User: I have a nanobody designed against a putative endonuclease from Bacteroidota.

The target is: MQKSWVYIITNKNSTVLYTGVTSNLQKRMFEHKSKVNKSFAAKYNCEKLVYLQEFSDVTQAIEYEKKIKAGNRARKEKLVNAQNPDWIDLSKDMILG

The starting binder is: QVQLQESGGGLVQAGGSLRLSCATSTHLGITWVVAWFRQAPGKEREFVAVLRFVLDQTDYANSVKNRFTISRDNAKNTVYLQMNSLKPEDTAVYYCAARRPGSNRLEPSDFDNWGQGTQVTVSS

Here is the predicted structure of the unmutated complex.
């Protein structure tokens, strides 16, 4: 089974929140940190991974991403605070390629 | 605040196998990192293996690569160290340790939750 992840990244001051979905989290985090793609996240320096939810079904991941994107900032902050109350960059321990 | 309990140590002949278990007192979420360290008499604790929960990424000390495997069972709140092809130099007290993310360093000082240790003795 191929895994998928819904994630939230933010800038250094945690003022901008960006939600995404990917089947290759390591590559996606590398792309965000290197700003190789011209994206909203790159424009606002979003590279700090603060929330992560794994799915075994890519359709469920996509639907979950849409639900989070449709929500307000308070909803996103609630998800982050429940999993990662110190807002630590979860990608710091990742082996990035 | 997280309690860790190792089990599975013992006496084994060289070439044999053991599986160590590290049970955690609570579920460790995706942000956690669990590692095994070992300490032989008269030596400092040294890194053996690490499991980073965020992607189930693993890494190993060179001396144990291809012989030891770290894994976990989320339903049982347990991390395992499978030790194959054991050598007398693997004799040590084995400790599991846990921390939240911070740096990629794997020094004992980077971990703030420790088990009591389990003795592994490999006879020739």
């Amino acid at each position: 089974m191929q895994k998928s992840w819904v994630y939230i990244i933010t800038n250094k001051n945690s003022t901008v929140l960006y939600t995404g979905v990917t089947s290759n989290l390591q590559k996606r985090m590398f792309e965000h940190k290197s700003k190789v793609n011209k994206s909203f996240a790159a424009k606002y320096n979003c590279e700090k991974l603060v929330y992560l939810q794994e799915f075994s079904d890519v359709t469920q991941a996509i639907e979950y991403e849409k639900k989070i994107k449709a929500g307000n900032r308070a909803r996103k902050e609630k998800l982050v605070n429940a999993q990662n109350p110190d807002w630590i960059d979860l990608s710091k321990d990742m082996i990035l390629g | 605040q997280v309690q860790l309990q190792e089990s599975g140590g013992g006496l084994v002949q060289a070439g044999g196998s053991l599986r160590l278990s590290c049970a955690t007192s609570t579920h460790l979420g995706i942000t956690w990192v669990v590692a095994w360290f070992r300490q032989a008499p008269g030596k400092e604790r040294e890194f053996v293996a690490v499991l980073r929960f965020v992607l189930d990424q693993t890494d190993y000390a060179n001396s144990v690569k291809n012989r030891f495997t770290i894994s976990r069972d989320n339903a049982k709140n347990t991390v395992y160290l499978q030790m194959n092809s054991l050598k007398p130099e693997d004799t040590a007290v084995y400790y599991c340790a846990a921390r939240r993310p911070g740096s990629n360093r794997l020094e004992p000082s980077d971990f703030d939750n420790w088990g009591q240790g389990t003795q592994v003795t490999v006879s020739s």

How does it sit on the target?

Model: The predictions cannot place it reliably. All structures here are predicted, and changes in binding are computed from those modelled interfaces, not measured. Residues are numbered sequentially along each chain, not by an antibody scheme.

User: Does L55G+N104H, in the binder's CDR2 and CDR3 loops, weaken binding?

Model: Yes, it is predicted to. One substitution removes a hydrophobic side chain and the other swaps an amide for a ring. Neither design settles into a dependable position, so contacts cannot explain the decline. The start remains the running best.

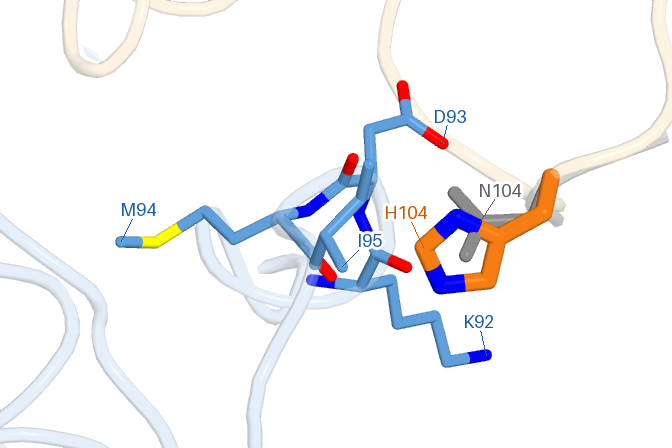
Binder N104H with target K92, D93, M94 and I95, showing the old side chain in gray, the new in orange and target residues in blue. Throughout, dashed lines are the polar contacts of just the one model drawn; the text counts only contacts that most of the models share.

User: What would you anticipate from P101V in CDR3?

Model: A predicted improvement, making it the running best. The binder now takes a well-defined position, with its V101 against target L90, K92 and D93. Valine offers a branched nonpolar surface and releases proline's backbone constraint, and either could help seat the loop.

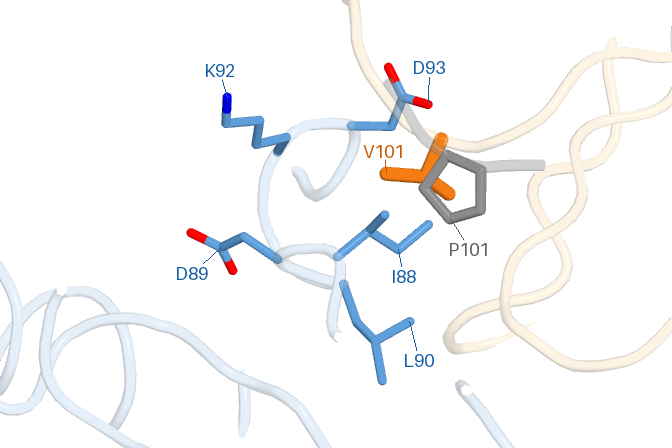
Binder P101V with target I88, L90, K92 and D93.

User: Will I30V in CDR1 let the binder engage the target more strongly?

Model: No, about as strongly in the model. Binder I30 rests on target L52, Q83 and L90. The shorter valine loses L52, while binder V54 gains contact with target L90, perhaps compensating. The running best keeps I30.

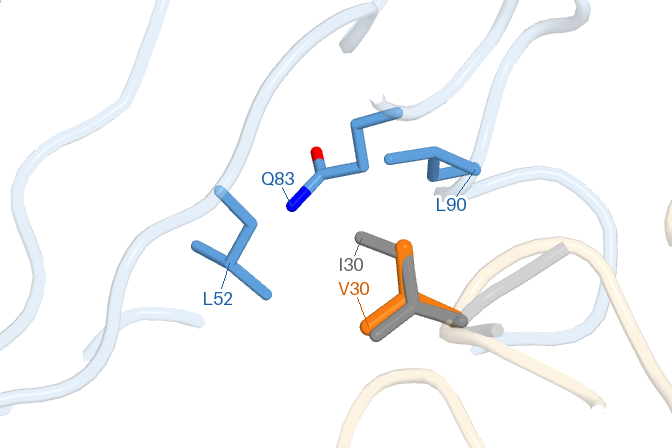
Binder I30V with target L52, Q83 and L90.

User: Would L55Y+R99I+G102K, across CDR2 and CDR3, bind any differently from the running best?

Model: Yes, more weakly by prediction, so it is dropped. Binder L55 nestles among target W5, L25, Q26 and M94, whereas tyrosine meets L25 and S91. R99I removes a salt bridge to target D93, and binder K102 reaches target D86, where glycine only grazed K92 and D93. The whole binder shifts, bringing its F47 and V50 onto target L96 and rearranging CDR2's hydrogen bonds. No single substitution can be blamed.

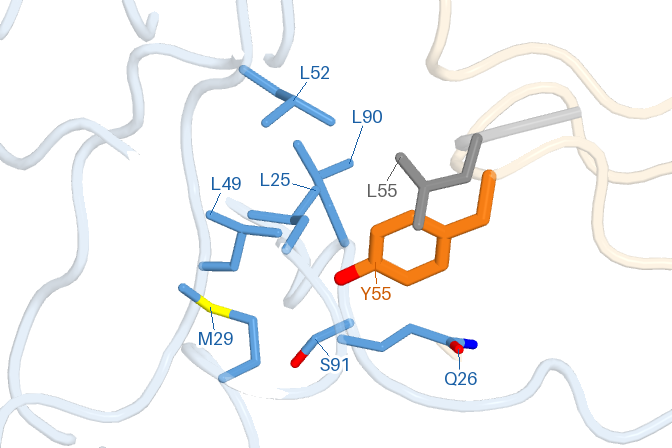
Binder L55Y with target L25, Q26, L52 and S91.

User: Does R52Y+V54I, both in CDR2, weaken binding?

Model: No, predicted binding looks unaffected. Binder Y52 lies against target D93 and I95 but lacks arginine's hydrogen bond to the D93 backbone. Binder I54 presses on target L52, L90 and M94, which valine only brushed, while binder V101 loses target K92. Gains and losses may cancel, and the running best stands.

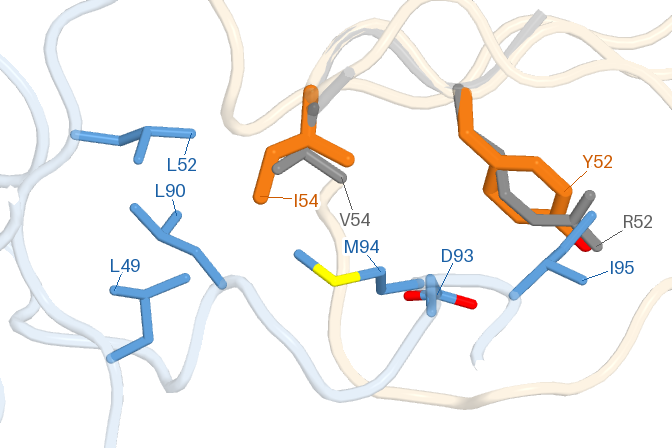
Binder R52Y+V54I with target L52, L90, D93, M94 and I95.

User: What outcome would you expect from Q57N in CDR2 together with N104R in CDR3?

Model: Better computed binding, and both carry forward. Binder R104 lies against target D93, replacing a backbone hydrogen bond that binder S103 now supplies. The shorter binder N57 loses a hydrogen bond to the target's I95 backbone. Binder R52 also loses its bond to the D93 backbone, while binder V54 gains target L90. Positive charge beside aspartate plausibly helps, though neither substitution is tested alone.

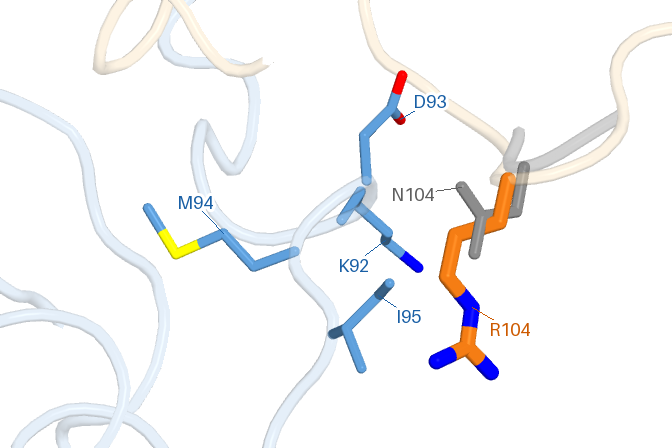
Binder N104R with target K92, D93, M94 and I95.

User: Will L55G alone make the binder hold on more strongly?

Model: No, less strongly, the model suggests, so L55 stays. Leucine covers target W5, L25, Q26 and M94, while glycine merely skims W5 and L52. Uncovering this largely hydrophobic patch is the likely cost. Binder D56 also comes near target E54, pairing negative charges.

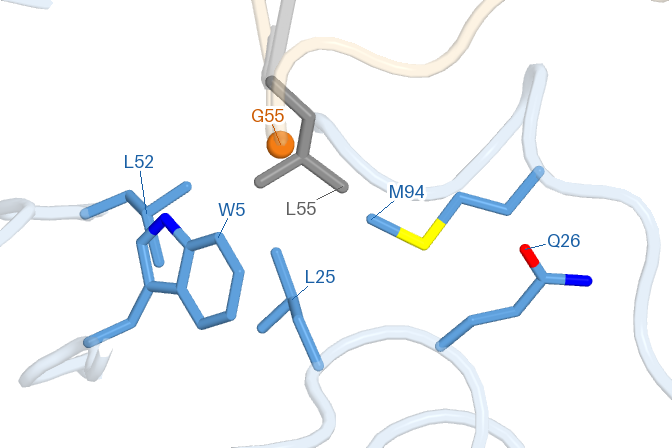
Binder L55G with target W5, L25, Q26, L52 and M94.

User: Would I30L+V54R+V101A, one in each CDR, change binding?

Model: Yes, it is predicted to be far weaker, and the variant is discarded. The binder no longer has a reliable placement. Its I30, V54 and V101 all touched target L90, so reshaping one, charging another and shrinking the third may dismantle a shared nonpolar contact. Their separate effects are unresolved.

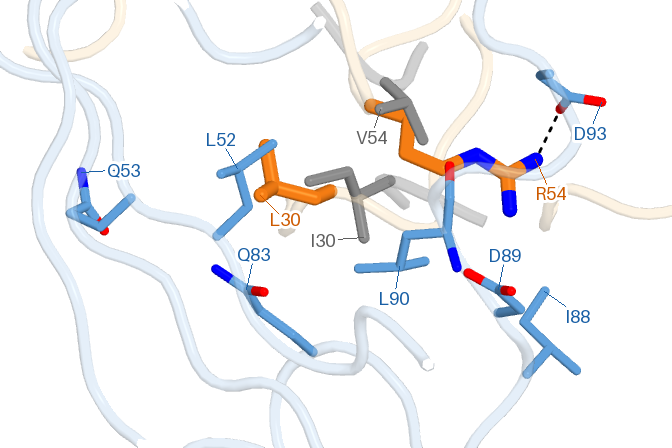
Binder I30L+V54R with target L52, Q83, L90 and D93.

User: Does I30L+R52W weaken binding?

Model: Yes, in the prediction it does, and neither is kept. Binder L30 retains target L52 but loses Q83 and L90. Binder W52 still touches target D93, with a hydrogen bond replacing the salt bridge arginine makes in the running best. Binder V54 gains target M94, but binder V101 loses target L90. Lost charge pairing or thinner coverage of L90 could be responsible.

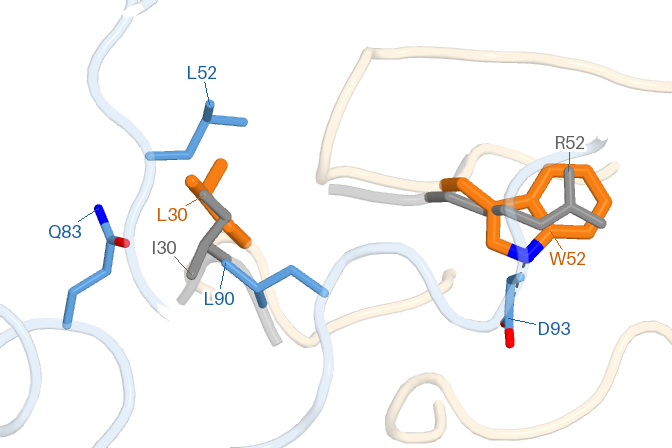
Binder I30L+R52W with target L52, Q83, L90 and D93.

User: What would you anticipate for V54T?

Model: An improvement in modelled binding, giving a new running best. Binder V54 rests on target L90, whereas threonine, similar in shape but bearing a hydroxyl, only brushes L52, L90 and M94. These contacts do not explain the gain.

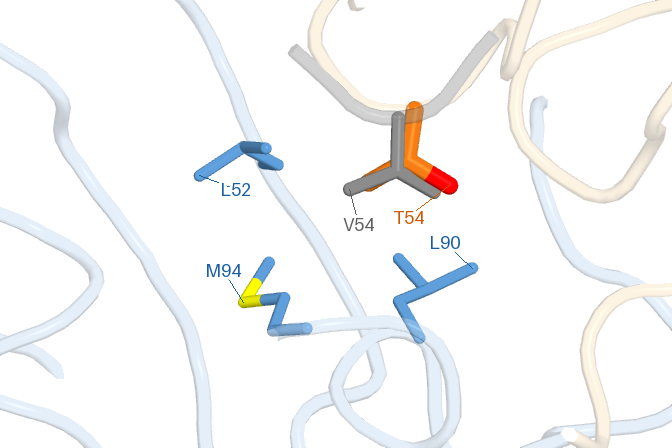
Binder V54T with target L52, L90 and M94.

User: Will R99H+R100H in CDR3 engage the target more strongly?

Model: No, far less strongly by prediction, so both arginines stay. Binder R99 and R100 form salt bridges with target D93 and D86, respectively, and with histidines no dependable complex emerges. Histidine is shorter and mostly uncharged at neutral pH, so it probably cannot sustain those pairings.

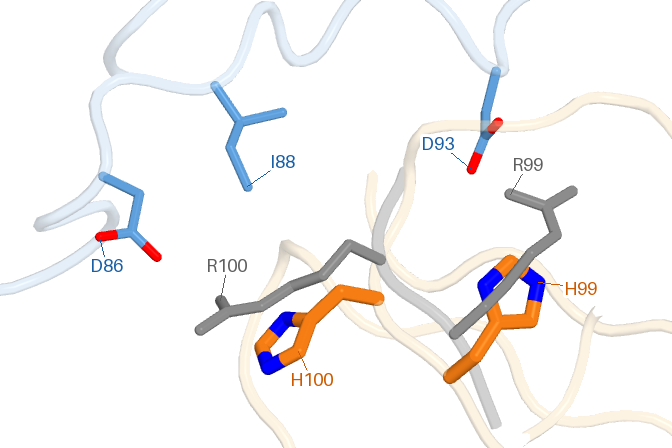
Binder R99H+R100H with target D86, I88 and D93.

User: Would R100K bind any differently from the running best?

Model: No, essentially no differently in the model. Lysine preserves the salt bridge to target D86 and adds contact with I88. Either long, positive side chain seems to serve, and the running best keeps R100.

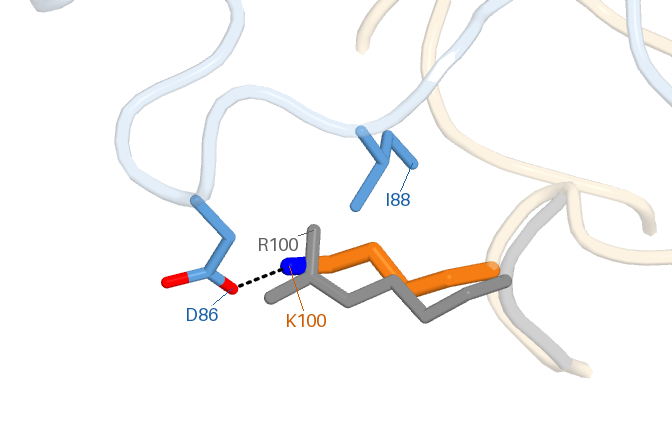
Binder R100K with target D86 and I88.

User: Does G102S+S103G in CDR3 weaken binding?

Model: No, it strengthens predicted binding and becomes the running best. Both binder positions previously made backbone hydrogen bonds to target D93. Now S102 just grazes target K92, G103 grazes K92 and D93, and binder R99 loses its D93 salt bridge. The contacts leave the gain unexplained, although moving a glycine may let the loop bend more comfortably.

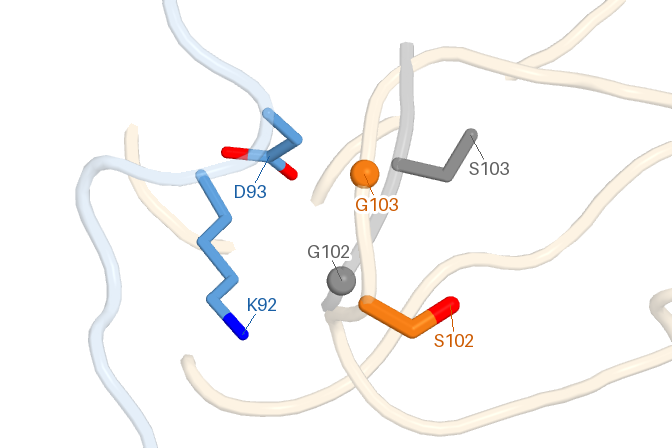
Binder G102S+S103G with target K92 and D93.

User: What would you expect from G29N+I30V+R100K, across CDR1 and CDR3?

Model: A computed improvement, and all three carry forward. Binder N29 hydrogen-bonds to the backbone of target Q83, where glycine had no lasting contact. Binder V30 keeps target Q83 but loses L90, binder K100 keeps target I88 but loses the D86 salt bridge, and binder D56 approaches target E54. I30V and R100K were each about neutral alone, which points toward G29N, but those comparisons used earlier designs.

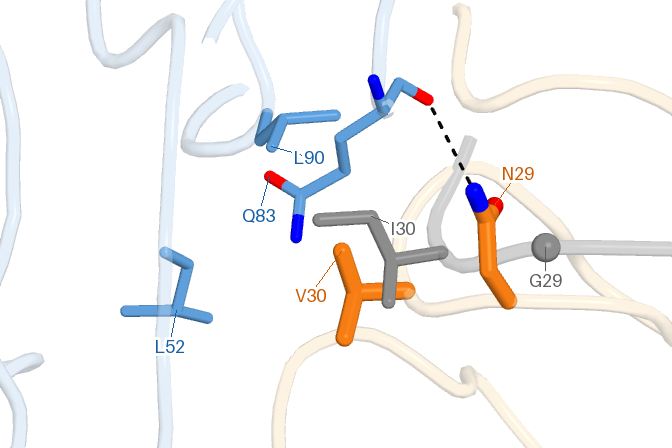
Binder G29N+I30V with target L52, Q83 and L90.

User: Will N29F let the binder engage more strongly?

Model: No, less strongly, according to the prediction, so N29 stays. Phenylalanine leans on target Q83 without the hydrogen bond, and binder V30 loses its contact there. Binder L55 and N57 gain contacts with target Q26, and binder K100 regains target D86, apparently without compensating. This supports a role for asparagine's hydrogen bond.

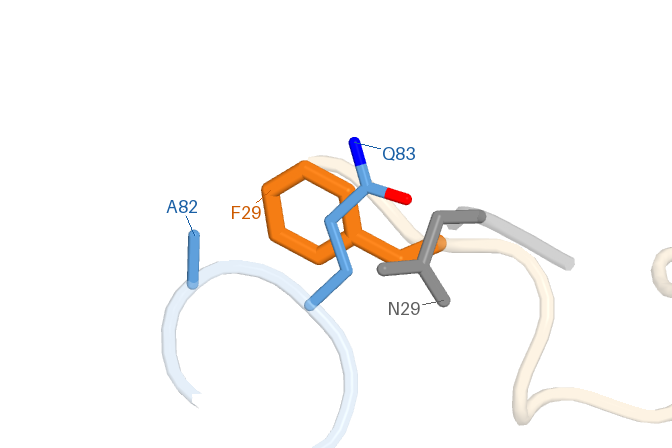
Binder N29F with target A82 and Q83.

User: Would L55D leave binding any different?

Model: Yes, it is expected to be weaker, and leucine is retained. Aspartate trades packing on target W5, L25 and M94 for a hydrogen bond to Q26. Elsewhere, binder T54 meets target L90, binder D56 forms a salt bridge with target K3, and the binder's S102 backbone bonds to target D93. Those gains seem unable to replace the hydrophobic contact.

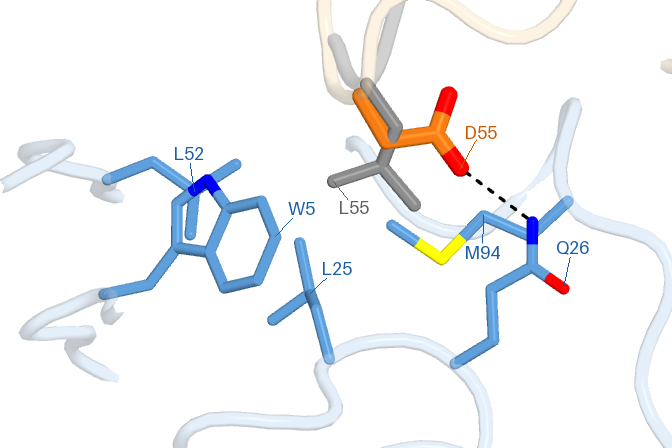
Binder L55D with target W5, L25, Q26, L52 and M94.

User: Which design comes out best overall?

Model: The one carrying G29N+I30V+V54T+Q57N+R100K+P101V+G102S+S103G+N104R. It is predicted to bind far better than the start, with a confidently modelled interface.

Its sequence is: QVQLQESGGGLVQAGGSLRLSCATSTHLNVTWVVAWFRQAPGKEREFVAVLRFTLDNTDYANSVKNRFTISRDNAKNTVYLQMNSLKPEDTAVYYCAARKVSGRRLEPSDFDNWGQGTQVTVSS

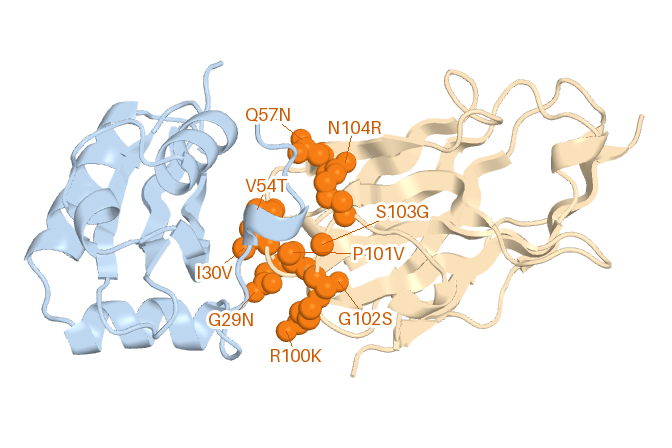
The final complex, with the target pale blue, the binder pale orange and side chains that differ from the start as orange spheres.

User: What does this target want from a binder?

Model: The predictions favor nonpolar packing on two patches. Binder L55 covers target W5, L25 and M94, while binder V101 covers target I88 and L90, flanked by binder K100 and T31.

They also favor positive side chains around target D93. In the final model, binder R52 and R99 both form salt bridges with it, the latter restored, while binder R104 and the G103 backbone add hydrogen bonds. At binder position 29, they favor asparagine reaching the target's Q83 backbone. Threonine at binder 54 and serine followed by glycine at 102 and 103 are preferred for less clear reasons. Binder position 30 accepts isoleucine or valine, and 100 accepts arginine or lysine.

The predictions argue against glycine or aspartate at binder 55, phenylalanine at 29 and proline at 101. From combined substitutions, they also discourage removing the positive charges at 99 and 100 together, or disturbing several contacts with target L90 at once.